A nanobody against an Acidobacteriota GTP pyrophosphokinase

The target is a GTP pyrophosphokinase from Acidobacteriota. The site spans several loops and their neighbouring helices, offering an acidic stretch, exposed backbone and a largely hydrophobic patch. All structures and binding changes described here are computed, not measured.

Target sequence: MLAILRAATFAASAHVGQTRKGLPDPYINHPLRVAHLAAQAELGEDAVVAALLHDVVEDTTLTWDDLRLAGFTERAIALARLLTKWWESGDDDNERDKATYYARILADRDATLLKLLDRTDNLQDLVRIVAARRDFAEKYLKKTRREFAPLLERCDNTYVLQAFRERLTALESALDRRR

Starting nanobody sequence: QVQLQESGGGLVQAGGSLRLSCAASGSNFIIAYMGWYRQAPGKEREFVAGIGRNEIGSYADSVKGRFTISRDNAKNTVYLQMNSLKPEDTAVYYCAVKARDRGFFSYFDRDYERYWGQGTQVTVSS

Structure prediction before any mutation:
Amino acid sequence: MLAILRAATFAASAHVGQTRKGLPDPYINHPLRVAHLAAQAELGEDAVVAALLHDVVEDTTLTWDDLRLAGFTERAIALARLLTKWWESGDDDNERDKATYYARILADRDATLLKLLDRTDNLQDLVRIVAARRDFAEKYLKKTRREFAPLLERCDNTYVLQAFRERLTALESALDRRR
Amino acid sequence: QVQLQESGGGLVQAGGSLRLSCAASGSNFIIAYMGWYRQAPGKEREFVAGIGRNEIGSYADSVKGRFTISRDNAKNTVYLQMNSLKPEDTAVYYCAVKARDRGFFSYFDRDYERYWGQGTQVTVSS
């Protein structure tokens, strides 16, 4: 309980002033929802903390040492680090790095589940902007189907599988209705 | 905007070592990706090494095992340790970064702007 609330407070401070393009919501709502899904999926405390922190280093000026100095566990930091990309996304010349990234995630059960839940929340929010960003949403759906197939195959958590599939189906339906 | 200051180039004999550094400065930016490219005379600019905020390095096949990239996220500085240098490593080495505005955030696609340094000459004599 205390570690989760400390992580939520830390992440909220780190993401101050950040919003999603095209939406008025504070960015902190994304890691909060991922952490909520992780708790509902019965992941351990370190995984719930990692969900709260997973974009802090990627999307703010804070460093891995800042997380250590704040007193977060090495396991929670390691999970957040596994979820953080090190290459330029969206470019085919980075396919080796992308393959290594997913292989490292697949080797860790908690990281696999967290990556699925992170994408689950992103799919949910993408439904809200399909009308404004249809071409992006179509590309994101294709990328999701291709890149997440191995994660879905290895997932042993029924809650995570259902949550992911429900949001994927919702996005597919939204794209079909707006033709 | 983002400004880049490179240092560490020079002349070295084959088998020697050099360490390049590049400091990125600018307000209200997140420096997401930092790396090094090189361009030899008459050749196209090529990727050498890169490193994201998780501090895991990526390398071109030609430099794996000889070069090590690292970054200090607090200082927004990237380093390239070049060991076992060969004459074919002779080139102008360019620092490259990808950055985005800290105050404006794309939820689904992190829109980065690429910035280049002026380049530093590395010459490896036989």

Numbering is sequential along each chain, not by an antibody scheme. Initially, CDR2 lies against target Trp64 and Trp86, while CDR3 reaches across target Lys21 and Asp59 to the patch around Leu126 and Phe136. Each design is made from the best so far, the parent sequence.

If S106L, Y107H, F108Y and Y112R are made, binding is likely to be much poorer. The model cannot place this design reliably. In the parent sequence, binder Phe108 nestles against target Leu126, Ile129, Phe136 and Tyr140, while the other three residues only graze the surface. Burying a new hydroxyl may be costly, but that change is not isolated.

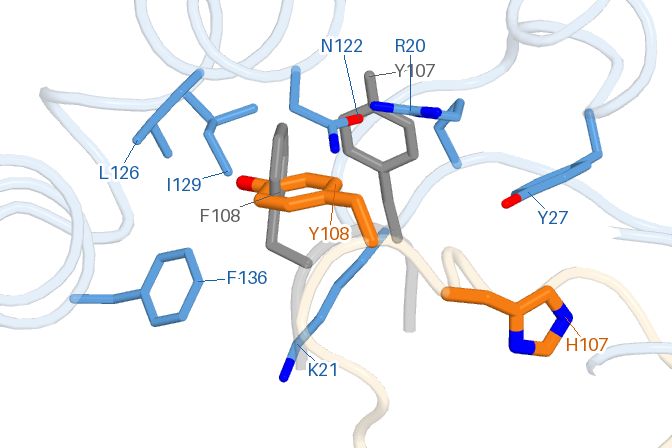
F108Y and Y107H near target Lys21, Leu126 and Phe136, with old side chains gray, new ones orange and target residues blue. These views use one predicted model apiece and draw its polar contacts as dashes; only those that persist from model to model count as bonds in the text.

Per the model, combining G52I, E55Q and S58N probably impairs recognition severely. No dependable complex emerges. Binder Gly52 normally pairs its backbone with target Trp86, a close approach that isoleucine could obstruct. The other changes remove the charge facing target Arg81 and replace a serine that hydrogen-bonds to target Trp86 and Asp97.

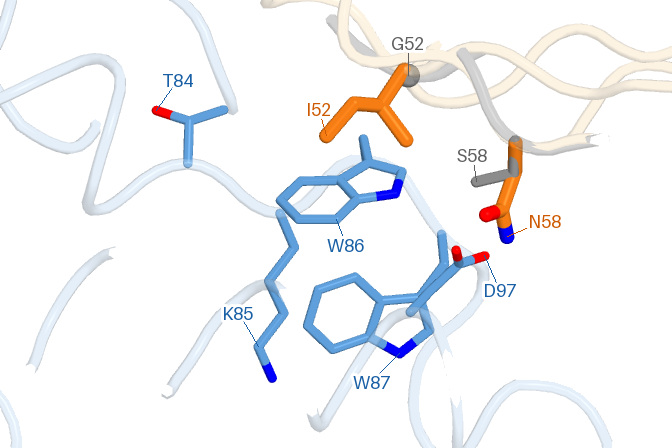
S58N and G52I, laid onto the earlier pose, beside target Trp86 and Asp97.

As for I56V, F104G and Y107W, predicted binding suffers. The new tryptophan gains contacts with target Arg20, Lys21, Asn122 and Asp125. However, valine scarcely reaches target Trp86 and Arg104, and glycine gives up the ring that lay against Lys21. The losses may outweigh the gain.

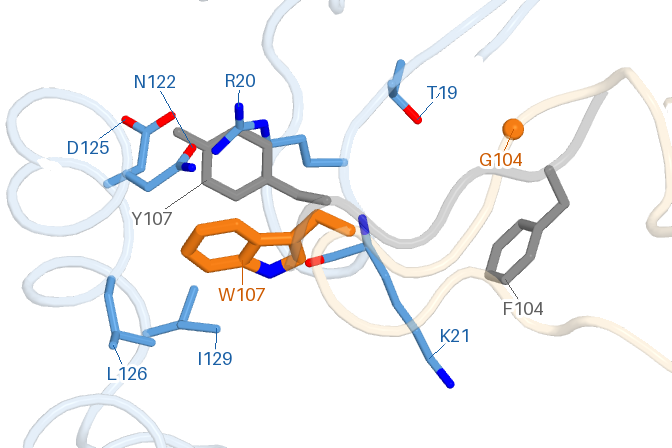
Y107W and F104G with target Arg20, Lys21, Asn122 and Asp125.

With F29L, F104I and D111S present, the binder's hold is expected to loosen. Binder position 29 brushes target Thr61 either way, but positions 104 and 111 both lose touch with target Lys21. New contacts elsewhere, including a salt bridge from binder Arg114 to target Asp91, apparently do not compensate.

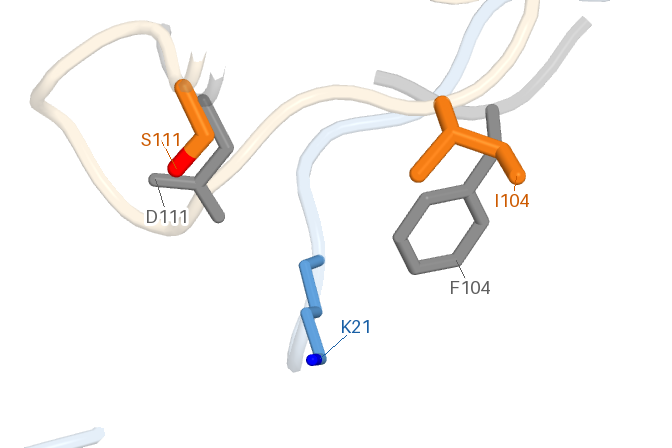
F104I and D111S beside target Lys21.

If N54R, S58A and R110Q are made, binding is likely to be far poorer. No reliable pose results, so only the old contacts offer clues. Alanine cannot make the serine's hydrogen bonds to target Trp86 and Asp97, and glutamine cannot replace the salt bridges to target Asp55 and Asp59. Binder Arg54 would also bring bulk and positive charge close to target Arg81.

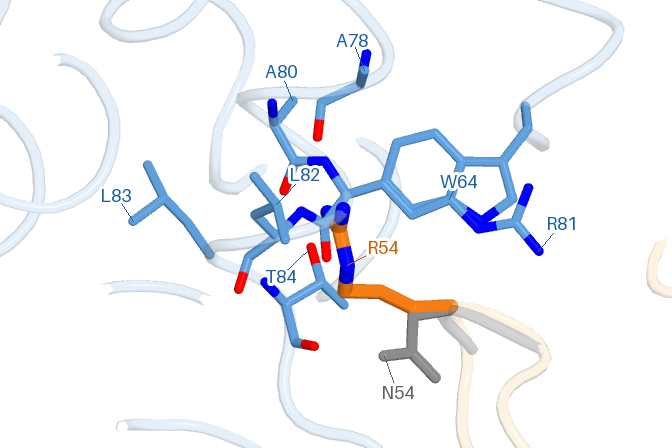
N54R, laid onto the earlier pose, near target Trp64, Arg81 and Thr84.

According to the model, A32G, K98R and D111E together probably impair recognition. Binder position 32 makes no lasting contact in either form, arginine keeps the lysine's salt bridge to target Glu88, and position 111 loses only a glancing touch with target Lys21. The contacts do not explain this decline.

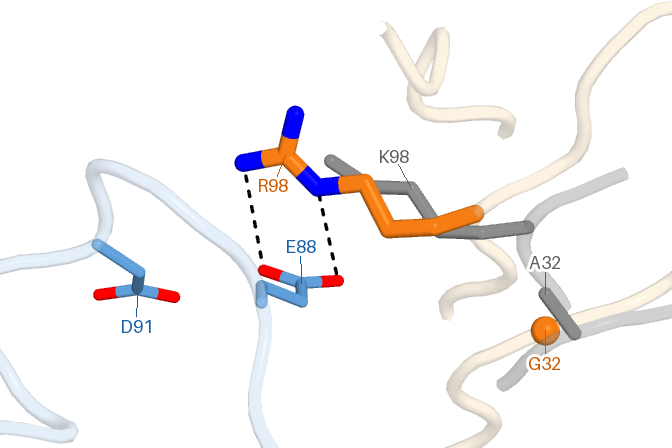
K98R and A32G with target Glu88 and Asp91.

In the case of R102Q, F105W and R114P, modelled binding suffers greatly. The design finds no convincing placement. Binder Phe105 had rested on target Tyr27 and Asp59 while pairing its backbone with Lys21, and tryptophan may be too large for that arrangement. Proline also removes a salt bridge to target Glu88 and could distort the base of CDR3.

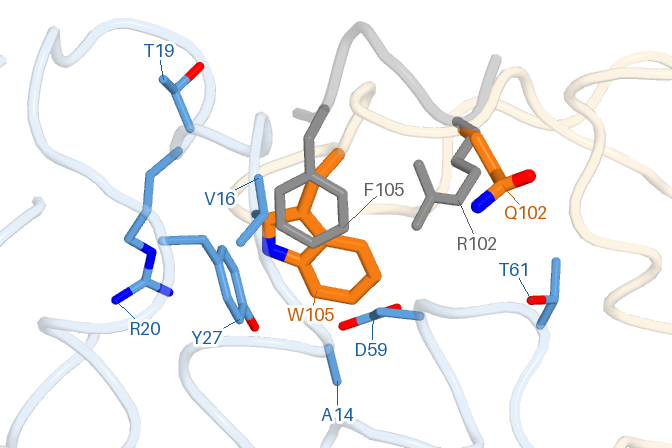
F105W and R102Q near target Val16, Tyr27 and Asp59.

With N54A, K98E, G103L and F104Y present, the binder's hold is predicted to tighten greatly. Binder Leu103 now lies against target Gly17 and pairs its backbone with Thr19, perhaps because the loop is less flexible without glycine. Binder Glu98 trades a salt bridge for a like-charge approach to target Glu88, but hydrogen-bonds to both the backbone and side chain of target Ser89. Binder Tyr37 also gains a hydrogen bond to Glu88.

Binder Ala54 keeps its backbone bond to target Arg81 while losing the asparagine's bond to Thr84, and binder Tyr104 makes little contact. The new hydrogen bonds plausibly outweigh the losses, though no single change can take the credit. This design replaces the starting nanobody as the parent sequence.

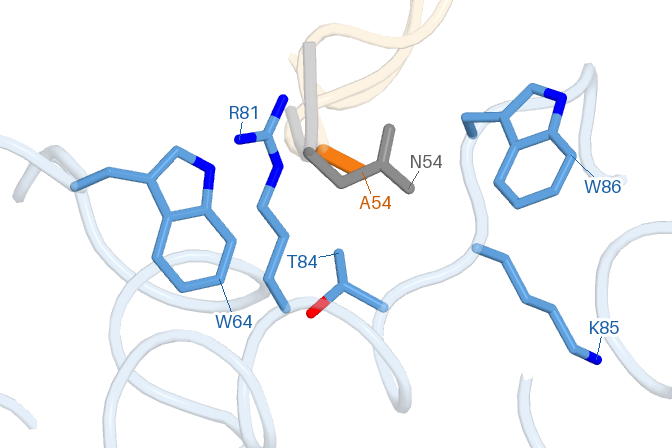
N54A beside target Arg81, Thr84 and Trp86.

If Y33H, Y107R and Y112T are made, binding is likely to be better. Histidine preserves the packing against target Trp87 and Glu88, while threonine draws back from target Ser89. Binder position 107 moves from target Lys21, Ile129, Arg133 and Phe136 to Arg20 and Tyr27. Nearby acidic residues may suit arginine, although it forms no salt bridge here. All three changes enter the parent sequence.

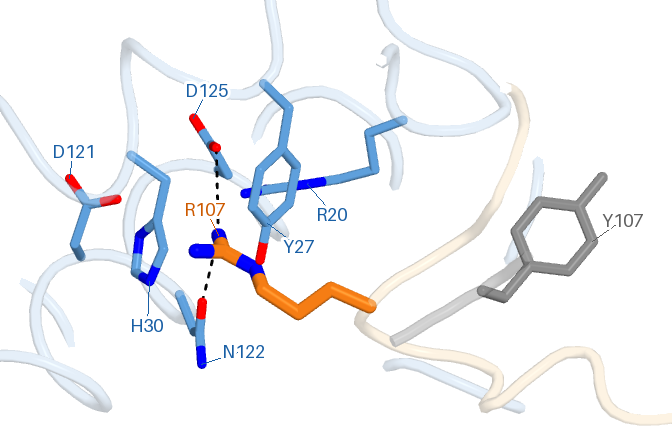
Y107R, with the old binder laid onto the new pose, near target Arg20, Tyr27 and Asp121.

Per the model, R53K, R102L and F108R probably impair recognition. Binder Arg53 hydrogen-bonds to the backbone of target Val57, Thr60 and Leu62, and lysine, lacking the broad guanidinium group, misses Leu62. Binder Leu102 loses the backbone bond to target Gln18. Binder Arg108 leaves the hydrophobic patch altogether, presumably because a charge is costly to bury there.

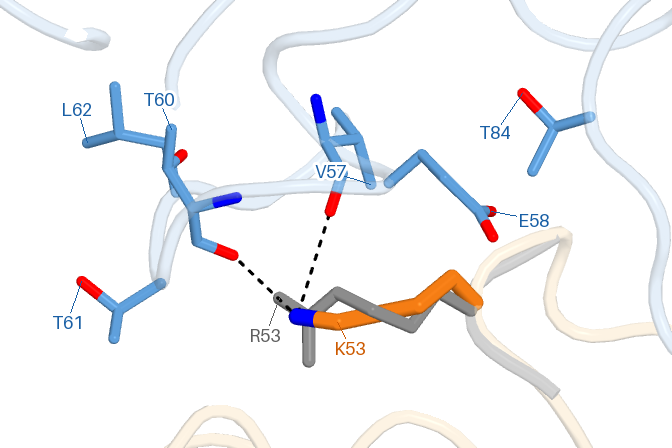
R53K among target Val57, Thr60 and Leu62.

As for F108L, D109E and R114K, predicted binding improves. Leucine still sits against target Leu126, Phe136 and Tyr140, so this patch does not seem to need an aromatic partner. The longer glutamate keeps the salt bridge to target Arg133 and adds packing against Phe136, while lysine retains the bridge to target Glu88. Binder Arg107 also shifts onto target Glu58 and Asp59, a plausible match for its charge. This design becomes the parent sequence.

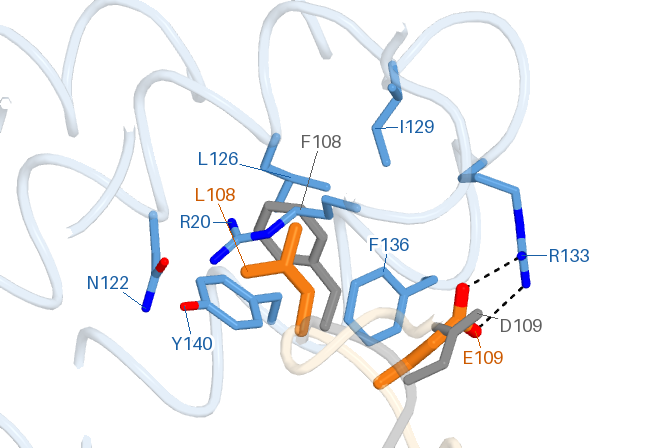
F108L and D109E with target Leu126, Arg133, Phe136 and Tyr140.

With E55Q, R100W and Y104Q present, the hold is expected to loosen sharply. Binder Gln55 still rests on target Trp64, but tryptophan forfeits the arginine's salt bridges to target Glu58 and Asp59, and binder Gln104 lets go of target Lys21. Backbone pairing with target Thr19 disappears too, suggesting that the disturbance spreads along CDR3.

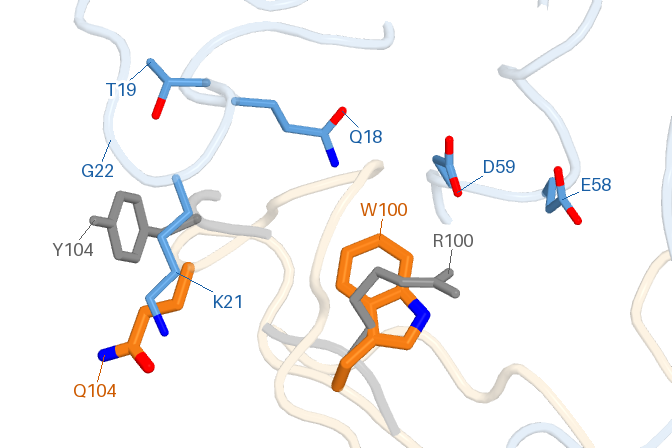
R100W and Y104Q near target Lys21, Glu58 and Asp59.

If E55W, F105Y and S106D are made, binding is likely to be much poorer. Tryptophan broadens the contact around target Trp64, and aspartate gains a salt bridge to target Arg133. Yet binder Tyr105 keeps only target Asp59, losing the packing against Gln18 and Tyr27 and the backbone bonds to Thr19 and Lys21. Either its hydroxyl or the neighbouring aspartate could be displacing the loop.

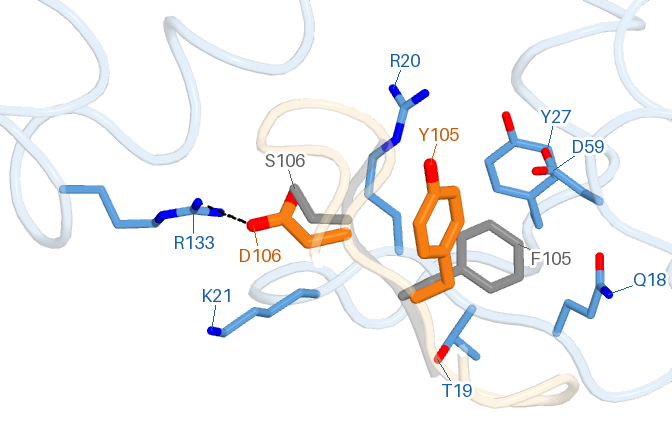
F105Y and S106D with target Thr19, Lys21, Tyr27 and Arg133.

According to the model, I30N, R53M, E98Y and F105Y probably impair recognition severely. There is no trustworthy pose to inspect. Methionine cannot reproduce the arginine's hydrogen bonds to the target backbone, asparagine replaces a hydrophobic contact with target Asp59 through Thr61, and binder Tyr98 may disrupt the bonds to target Ser89. F105Y again accompanies a large decline, though never on its own.

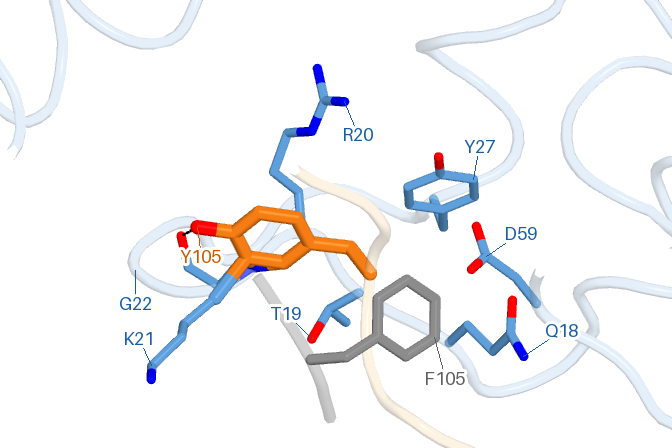
F105Y among target Gln18, Lys21, Tyr27 and Asp59.

In the case of R100S, R102P, L103N and F105I, computed binding suffers. Isoleucine preserves the phenylalanine's contacts, and proline keeps the backbone bond to target Gln18. The likelier causes are serine, which abandons target Glu58 and Asp59, and asparagine, which loses the packing against target Gly17 and the backbone pairing with Thr19.

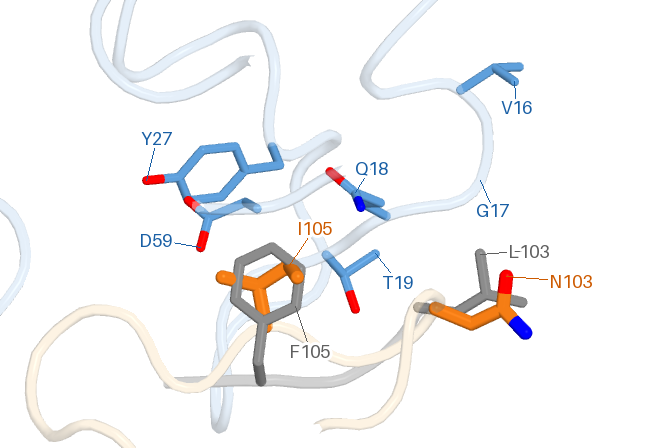
F105I and L103N near target Gly17, Thr19 and Tyr27.

The best design overall carries Y33H, N54A, K98E, G103L, F104Y, Y107R, F108L, D109E, Y112T and R114K. Its interface is modelled with confidence, and it is predicted to bind far better than the starting nanobody.

Final sequence: QVQLQESGGGLVQAGGSLRLSCAASGSNFIIAHMGWYRQAPGKEREFVAGIGRAEIGSYADSVKGRFTISRDNAKNTVYLQMNSLKPEDTAVYYCAVEARDRLYFSRLERDTEKYWGQGTQVTVSS

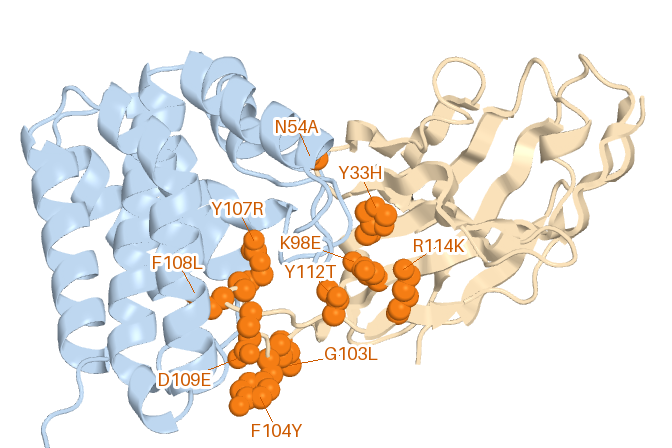
The final complex, with the target pale blue, the binder pale orange and changed side chains as orange spheres.

The predictions favor a binder that hydrogen-bonds to this target's exposed backbone. In CDR2, that means Gly52 against target Trp86 and Arg53 reaching target Val57, Thr60 and Leu62. In CDR3, it means Leu103 and Phe105 lying along the target loop from Gly17 to Lys21, and Glu98 engaging target Ser89.

They also favor matching the local chemistry. Binder Arg100 and Arg107 form salt bridges within the acidic cluster of target Asp55, Glu58 and Asp59, binder Glu109 pairs with target Arg133, and binder Lys114 with target Glu88. Binder position 108 suits leucine or phenylalanine against target Leu126, Phe136 and Tyr140.

Because the changes came in groups, what to avoid is an inference. On the binder, the predictions argue against bulk at 52, losing arginine at 53 or 100, losing the aromatic ring at 104, tyrosine or tryptophan at 105, and a hydroxyl or charge at 108.